User: Which surface of the DUF3997 domain-containing protein from Bacteroidaceae does this antibody Fv cover?

Target: MDFGKSDVYEAGYDEHFILTKNYKEIGNSHTFNKNITEYYIIPVDNAQNHFDAQENYIGPLTKEDFDAKRKELGVSDDITFERL

Starting Fv: VH: QVQLKESGPGLVAPSQSLSITCTVSGFSLTSYSVNWVRQPPEKGLEWLGMISRTGSTAYNSALKSRLSITKDNSKSQVFLKMNSLQTDDTARYYCAMTKTNPSFAYWGQGTLVTVSA VL: NIMMTQSPSSLAVSAGEKVTMSCKSSQSLQFGDININFLAWYQQKPGQSPKLLIYWASIRYSGVPDRFTGSGSGTDFTLTINSVQTEDLAVYYCHQDYDGNTFGGGTKLEIK

Here is the predicted structure of the unmutated complex.
């Protein structure tokens, strides 16, 4: 399953994880609430096949749940986000 | 700072095996993968394979039967072995890695291997 | 296996001119519906190792001059150099790491 047509506005990466920040879609309107961020964590530990990795996404998460999940999974604190 | 340096035999006879060492510094092999890429003279880049932080390997499917990648984490060394060399295996062999980047931000200088009778 | 095709194979321009070069993949490199494409561009000057220019199709690597612009998504990608400098003499390679790793054949840029 794709994790939707969410409006991803920032993403971070290392060879183990992709992290995204998405604006929340308002219904199926293709309109986004830019005051609400939904977070995703996508494990990519086998850097050879990112195609399969998209099936294993974790989210949508609140900021608090994202921070907790990062610690649980051992996501590097060194990942920086790039504006997309 | 991150550095990678390849060391290889220079000249190898056909049908023999190639062994190349990539010595790394500025990061731990227990944290990041290392990739091998080669480039024949005046030609393009060809990915050969990689070894992950945990020691799992992946190889270019066209070359998989001839390749073996191993490492020694404590010595910060990654090893490429290629069997049954032929003259079209003549190339500059690089090790490369991403670290915290999505793509290969770090490359060694490469080592030239010539396969000649 | 994802094939990568670059065009043209070579070109020559005068300093200050705009250059575009194409990279096409046999399969989409886009990560689902998200605008992340697993496509990079490398510059290789004569006698040097490749250097990363662009990752995720459009993000400049640290220290890369802003005259280098990557664009495109899915299967069609472009590297643009807005005002070519003499030090841009190089071969440029695209690279996918969506499924395995594949480099394009390269585009050689010469300065008249």
């Amino acid at each position: 399953m794709d994790f939707g047509k969410s409006d991803v506005y920032e993403a971070g990466y290392d060879e183990h994880f992709i992290l995204t920040k998405n604006y929340k879609e308002i219904g199926n309107s293709h309109t986004f609430n830019k005051n609400i961020t939904e977070y995703y964590i996508i494990p990519v530990d086998n850097a050879q096949n990112h195609f399969d990795a998209q099936e294993n996404y974790i989210g949508p998460l609140t900021k608090e749940d994202f921070d907790a999940k990062r610690k649980e999974l051992g996501v590097s604190d060194d990942i920086t986000f790039e504006r997309l | 700072q991150v550095q990678l340096k390849e060391s290889g035999p220079g000249l190898v006879a056909p049908s023999q095996s190639l062994s190349i060492t990539c010595t790394v510094s500025g990061f731990s092999l227990t944290s990041y993968s290392v990739n091998w890429v080669r480039q024949p003279p005046e030609k393009g880049l060809e990915w050969l394979g990689m070894i992950s932080r945990t020691g799992s390997t992946a190889y270019n499917s066209a070359l998989k039967s001839r390749l073996s990648i191993t490492k020694d984490n404590s010595k910060s060394q990654v090893f490429l072995k290629m069997n049954s060399l032929q003259t079209d295996d003549t190339a500059r062999y690089y090790c490369a890695m991403t670290k915290t980047n999505p793509s290969f931000a770090y490359w060694g200088q490469g080592t030239l291997v010539t396969v000649s009778a | 296996n994802i094939m990568m095709t670059q065009s043209p194979s070579s070109l020559a321009v005068s300093a200050g001119e705009k250059v575009t070069m194409s990279c096409k993949s046999s399969q989409s490199l886009q990560f689902g519906d998200i605008n992340i494409n697993f496509l990079a561009w490398y510059q290789q000057k004569p006698g040097q190792s490749p250097k990363l220019l662009i990752y995720w199709a459009s993000i400049r690597y640290s220290g890369v001059p802003d005259r280098f612009t990557g664009s495109g998504s899915g299967t069609d990608f472009t590297l643009t150099i807005n005002s070519v400098q003499t030090e841009d003499l190089a071969v440029y390679y695209c690279h996918q790491d969506y499924d395995g790793n594949t480099f394009g054949g390269g585009t050689k840029l010469e300065i008249k």

Advisor: It covers a strand face around Ala11, Tyr13 and Ile18, a loop bearing Glu15 and His16, and a helical patch with His50, Phe51 and Gln54. The heavy chain mostly meets the loop, while the light chain spans strands and helix. Every structure here is computed, and each verdict on binding comes from a prediction of the interface, not a measurement.

Antibody residues carry H: or L: and are numbered sequentially along each chain; unprefixed residues are the target's. Each round is compared with the incumbent, the best design so far.

User: What does L:Phe31 to His do?

Advisor: It brings a large predicted loss. In CDR-L1, the first light-chain binding loop, the phenyl ring rests against Phe3, Ile18, Ala53 and Gln54. With histidine, no reliable pose emerges. A smaller, more polar ring probably suits this largely hydrophobic patch poorly, and phenylalanine stays.

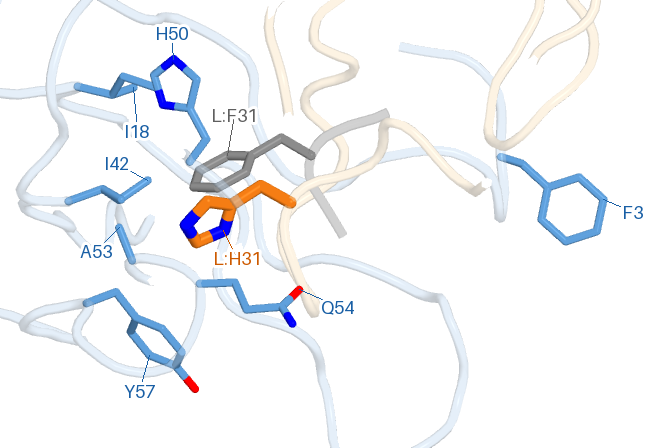
L:Phe31 to His near Phe3, Ile18, Ala53 and Gln54, with the old side chain gray, the new one orange and target residues blue. Throughout, dashed lines are the polar contacts of just the one model drawn; the discussion ignores those that don't recur across predictions.

User: And L:Tyr98 to Phe?

Advisor: That is a predicted gain, and it becomes the incumbent. This CDR-L3 residue keeps its backbone hydrogen bonds with His50 and Phe51, and its ring still lies against both. The hydroxyl's bond to Gln54 goes, so that bond may not repay the cost of taking a polar group out of water.

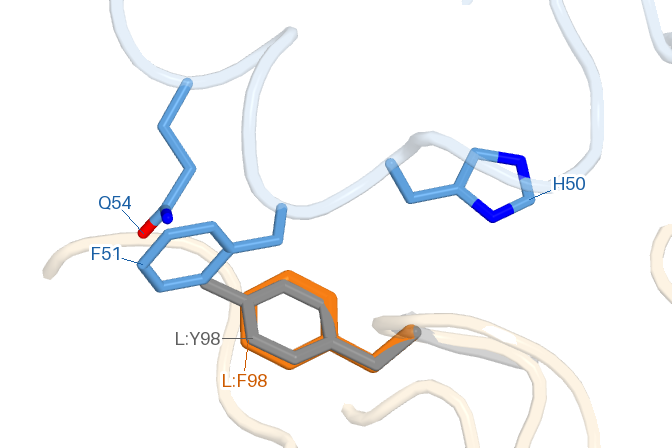
L:Tyr98 to Phe beside His50, Phe51 and Gln54.

User: What about H:Thr100 to Ser, L:Asn35 to Ser and L:Ile36 to Leu together?

Advisor: The trio earns a predicted gain and is carried forward. In CDR-H3, H:Ser100 still grazes Tyr13 but leaves Asp14. In CDR-L1, position 35 shifts its light contact from Leu84 to Ser6, Asp7 and Val8, while leucine trades isoleucine's packing on Ala11 for a looser reach across Val8, Ala11, Ile18, Thr20 and Leu84.

H:Ser33 loses its bonds to Glu15, but L:Phe31 reaches Tyr57 and L:Ile34 reaches Tyr40. CDR-L1 may be settling better, though this round cannot credit any single swap.

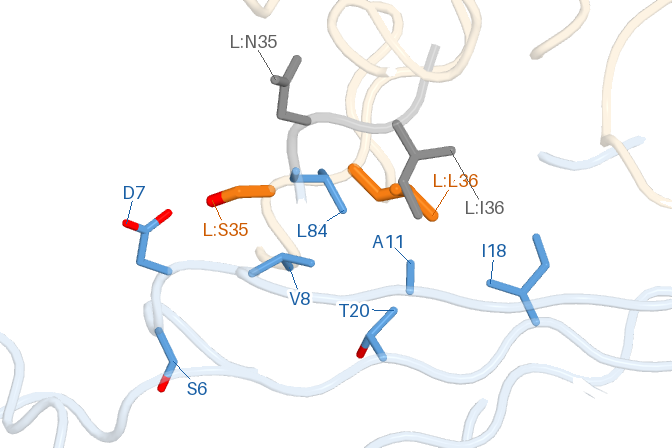
L:Ile36 to Leu and L:Asn35 to Ser near Asp7, Val8, Ala11 and Leu84.

User: How do H:Ser33 to Asp, H:Pro102 to Ile and L:Asp97 to Tyr fare?

Advisor: They produce a large predicted loss and are dropped. Their own contacts hardly explain it: H:Asp33, like the serine, has no lasting partner, H:Ile102 lies on Tyr13 as proline does, and L:Tyr97 keeps the backbone bond to His50. Elsewhere, H:Asn101 leaves Tyr13 and L:Phe31 leaves Tyr57, so added bulk may disturb neighbouring loops.

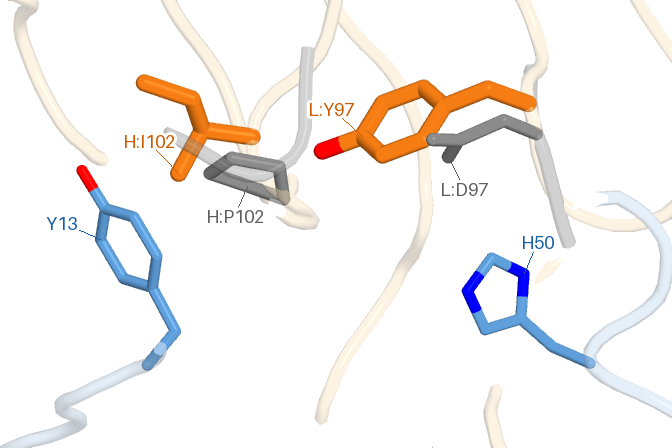
L:Asp97 to Tyr and H:Pro102 to Ile with His50 and Tyr13.

User: What comes of H:Ser31 to Glu?

Advisor: The prediction is essentially unchanged, so serine stays. Either residue only brushes Glu15 from CDR-H1. The new negative charge carries no evident penalty, perhaps because it can point into water.

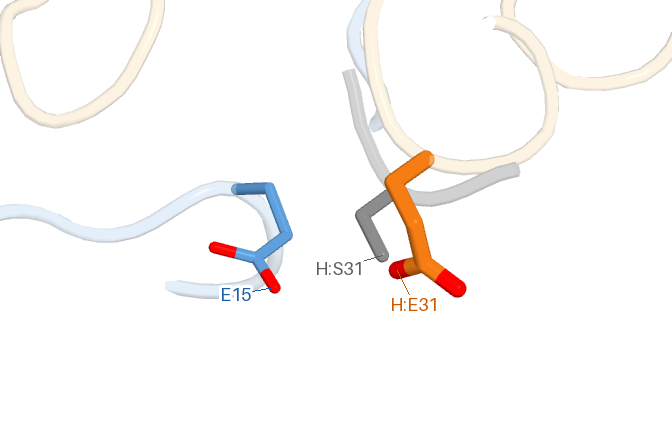
H:Ser31 to Glu next to Glu15.

User: And H:Ser103 to Ala with L:Phe98 to Asn?

Advisor: A predicted loss follows, and neither is kept. Neither residue at heavy position 103 holds a target contact. L:Asn98 preserves the backbone bonds but gives up the ring's packing against His50, Phe51 and Gln54. That is the likelier cause, although the swaps are not separated.

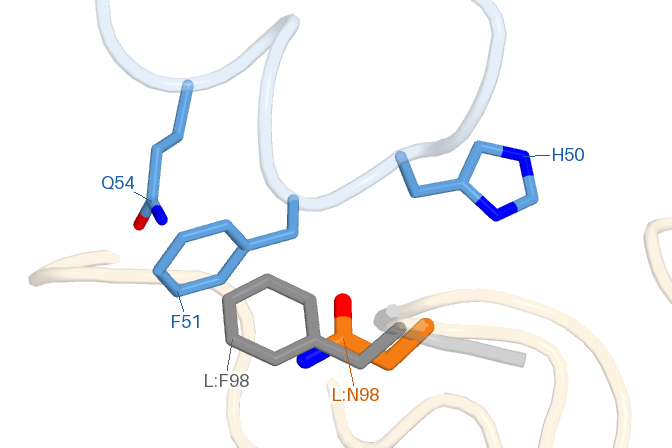
L:Phe98 to Asn alongside His50, Phe51 and Gln54.

User: Does L:Asp97 to Ser make a difference?

Advisor: No appreciable one is predicted, and the incumbent stands. This CDR-L3 position bonds to His50 through its backbone, which serine does equally well. The carboxylate appears dispensable.

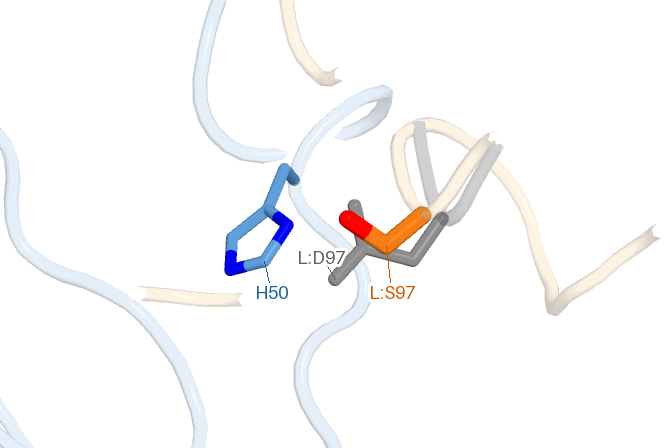
L:Asp97 to Ser with His50.

User: What happens with L:Phe98 to Glu?

Advisor: The predicted loss is large, so phenylalanine remains. Glutamate retains the backbone bonds, still lies against His50 and Phe51, and even hydrogen-bonds to Gln54. Burying a charge where an aromatic ring fits is probably costly. As with tyrosine, a bond to Gln54 does not make the better design.

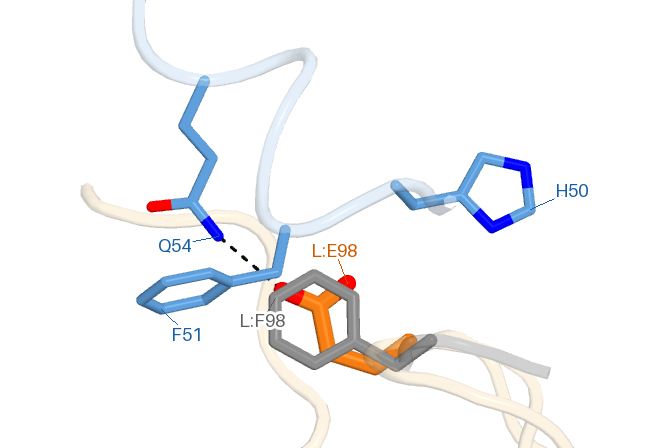
L:Phe98 to Glu against His50, Phe51 and Gln54.

User: How about H:Pro102 to Gly with L:Asp99 to Asn?

Advisor: This pair gives a predicted gain and forms the new incumbent. Glycine surrenders proline's packing on Tyr13 and just skims His50, while H:Lys99 takes up contact with Tyr13. In CDR-L3, L:Asn99 matches aspartate's hydrogen bond to Asn49 and packing on Phe51, without the charge. A more flexible CDR-H3 could help, as could one less negative charge facing an acidic target; their shares are unknown.

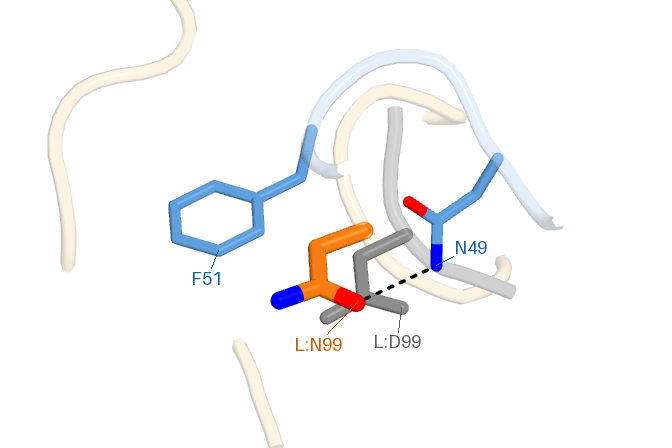
L:Asp99 to Asn beside Asn49 and Phe51.

User: What does L:Ile34 to Tyr do?

Advisor: It is rejected with a large predicted loss. Isoleucine nestles among Thr20, Tyr40, Ile42 and Tyr57, and its backbone bonds to Asn22. Tyrosine instead lies against Lys5, Val8 and Thr20, and the whole pose moves. H:Ser100 loses its bonds to Asp14 and His50, and L:Asp33 ends up near the like-charged Asp2. The ring seems too large for isoleucine's niche.

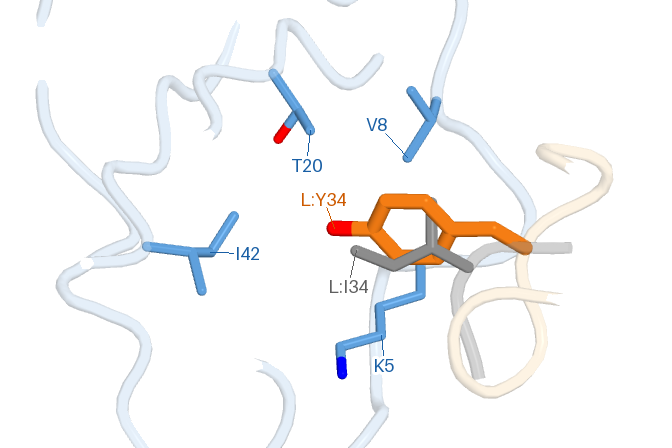
L:Ile34 to Tyr near Lys5, Val8, Thr20 and Ile42, with the old binder laid onto the new pose.

User: And L:Leu36 to Ile, L:Ile59 to Leu and L:Phe98 to Tyr?

Advisor: Together they cause a large predicted loss and are discarded. No dependable pose remains to inspect. In the incumbent, L:Leu36 lightly touches the strand face, L:Ile59 in CDR-L2 rests on Glu82 and Leu84, and L:Phe98 covers the helical patch. Tyrosine has already compared poorly at 98, but the blame cannot be apportioned.

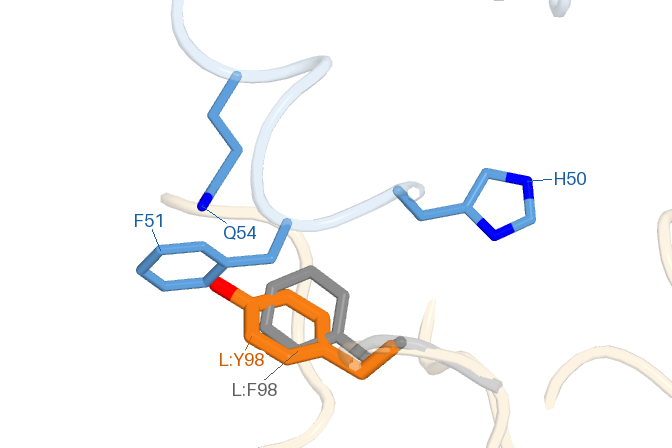
L:Phe98 to Tyr near His50, Phe51 and Gln54, with the variant laid onto the earlier design's pose.

User: What about L:Asp97 to Phe with L:Asn99 to His?

Advisor: Here the predicted loss is large, and the incumbent holds. Position 97 loses its hydrogen bonding to His50 and merely grazes Asn49 and Phe51. L:His99 abandons those two residues for His50 and Asp52, while L:Phe38 comes off Ile18. The larger side chains plausibly push CDR-L3 out of register.

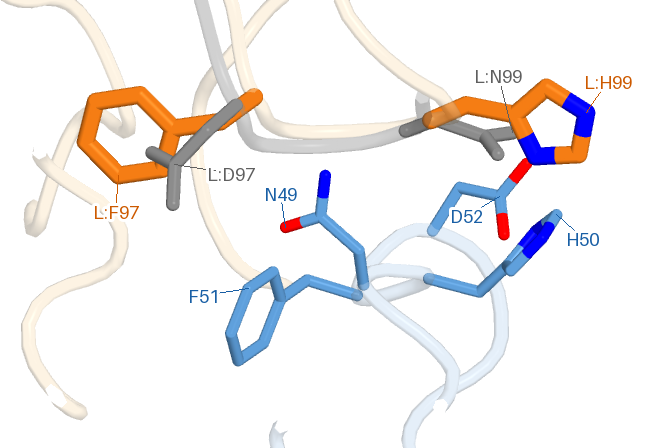
L:Asp97 to Phe and L:Asn99 to His around Asn49, His50, Phe51 and Asp52.

User: And L:Phe98 to Val with L:Asn99 to Phe?

Advisor: These go unused after a large predicted loss, with no trustworthy pose. Valine probably cannot cover His50, Phe51 and Gln54 as the ring does, and phenylalanine's side chain cannot replace asparagine's hydrogen bond to Asn49. Either could be responsible.

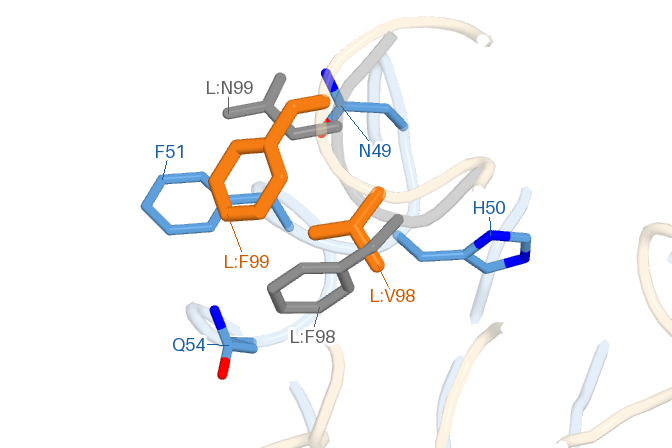
L:Phe98 to Val and L:Asn99 to Phe near Asn49, His50 and Phe51, with the variant laid onto the earlier design's pose.

User: How do L:Gly32 to Phe, L:Phe38 to Lys and L:Ser58 to Asn turn out?

Advisor: The set shows a large predicted loss and is not adopted. The complex cannot be placed with confidence, so explanations are tentative. L:Gly32 bonds to Gln54 through its backbone, where a ring may not fit. Lysine puts a charge where L:Phe38 presses on Ile18 and His50. L:Ser58 only brushes Leu84, making that swap a less obvious suspect.

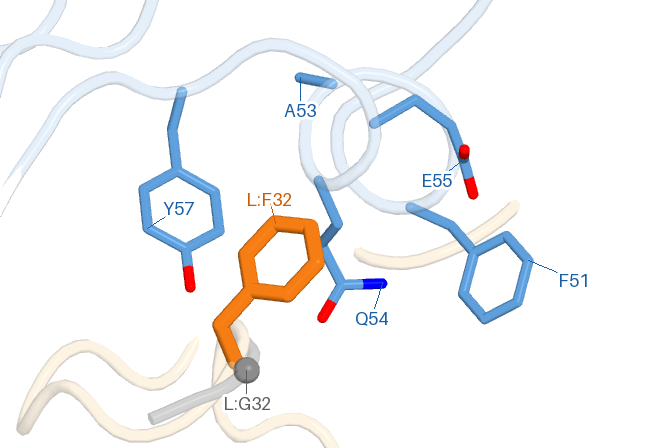
L:Gly32 to Phe near Phe51, Ala53, Gln54 and Tyr57, with the variant laid onto the earlier design's pose.

User: What does L:Asp97 to Gly give?

Advisor: A predicted gain, making it the incumbent. The backbone bond to His50 survives, although the side-chain bond that aspartate makes in this background disappears. H:Tyr32 gains contact with Glu15, while H:Arg53 loses its bond to His16. These exchanges do not clearly explain the result. Since serine was neutral in an earlier background, glycine's tiny size or flexibility may matter more than removing charge.

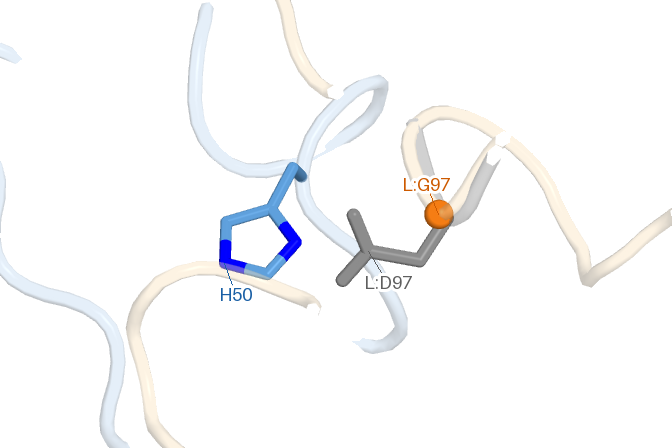
L:Asp97 to Gly next to His50.

User: And H:Ser100 to His with L:Gly97 to Thr?

Advisor: The result is a large predicted loss, so both are set aside. H:Ser100 hydrogen-bonds to the backbone of Asp14 and Glu15, and through its own backbone to His50; histidine only leans on Glu15. L:Thr97 also loses its bond to His50 and just grazes Asn49. Both sites appear short of room, though neither swap is isolated.

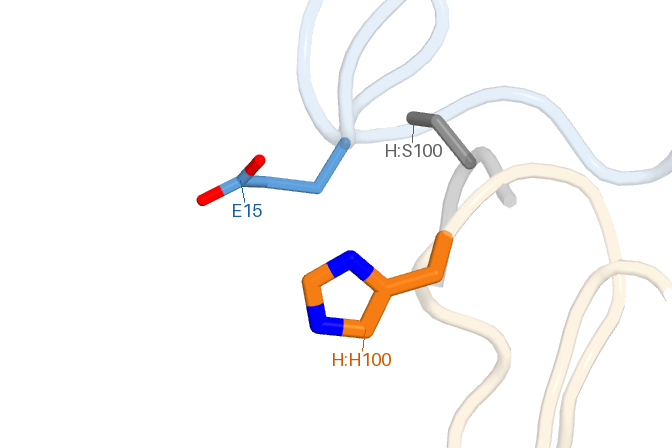
H:Ser100 to His beside Glu15, with the old binder laid onto the new pose.

User: What about L:Leu36 to Ile alone?

Advisor: It registers a predicted loss, and leucine stays. Isoleucine packs more closely on Val8, Thr20 and Leu84 but no longer reaches Ala11 or Ile18. Leucine's broader, lighter fit may suit this face better, or isoleucine's branching near the backbone may constrain the loop. This suggests leucine contributed to the earlier three-swap gain.

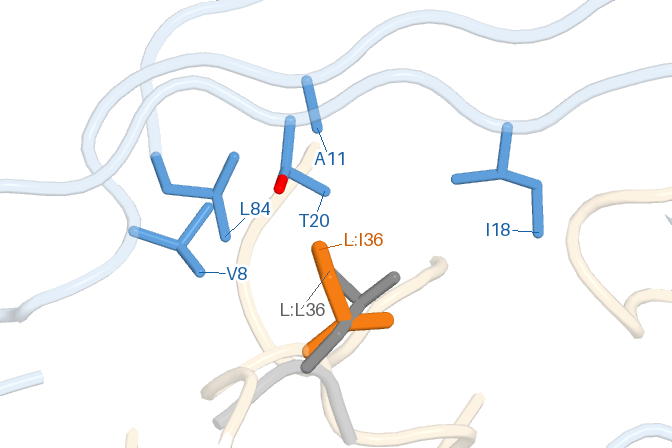
L:Leu36 to Ile among Val8, Ala11, Ile18, Thr20 and Leu84.

User: Which design comes out best overall?

Advisor: The incumbent established by L:Asp97 to Gly, which shows a large predicted gain over the start and a confidently modelled interface. It also carries H:Thr100 to Ser, H:Pro102 to Gly, L:Asn35 to Ser, L:Ile36 to Leu, L:Tyr98 to Phe and L:Asp99 to Asn.

Final Fv: VH: QVQLKESGPGLVAPSQSLSITCTVSGFSLTSYSVNWVRQPPEKGLEWLGMISRTGSTAYNSALKSRLSITKDNSKSQVFLKMNSLQTDDTARYYCAMTKSNGSFAYWGQGTLVTVSA VL: NIMMTQSPSSLAVSAGEKVTMSCKSSQSLQFGDISLNFLAWYQQKPGQSPKLLIYWASIRYSGVPDRFTGSGSGTDFTLTINSVQTEDLAVYYCHQGFNGNTFGGGTKLEIK

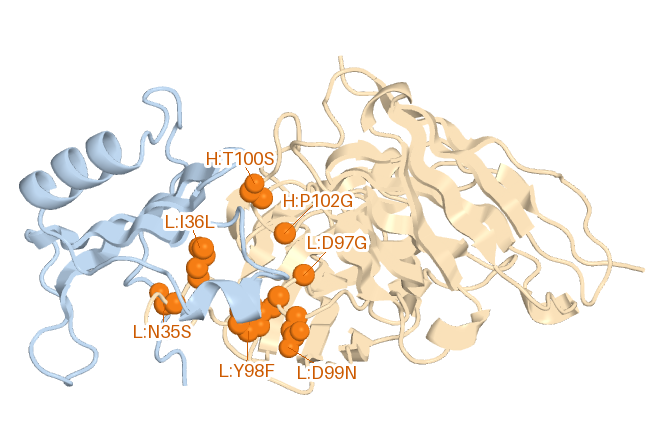
The whole final complex, with the target pale blue, the binder pale orange and side chains that differ from the start as orange spheres.

User: So what does this target want from a binder?

Advisor: The predictions favor a CDR-L3 that holds His50 and Phe51 through backbone hydrogen bonds, with glycine at L:97 and phenylalanine at L:98. In CDR-L1 they favor phenylalanine at L:31 against Ile42, Ala53, Gln54 and Tyr57, a compact isoleucine at L:34 and leucine at L:36.

With less direct evidence, they support asparagine at L:99 facing Asn49, small residues at H:100 and H:102, and glycine at L:32. The best model also keeps L:Phe38 and L:Trp56 against Ile18, CDR-H3 against Tyr13, and H:Arg53 in a salt bridge with Asp45.

They disfavor histidine at L:31, tyrosine at L:34, and polar or charged groups at L:98, even those that bond to Gln54. Larger residues at L:97, L:99 and H:100 also look risky, although each appears only in combination with other swaps.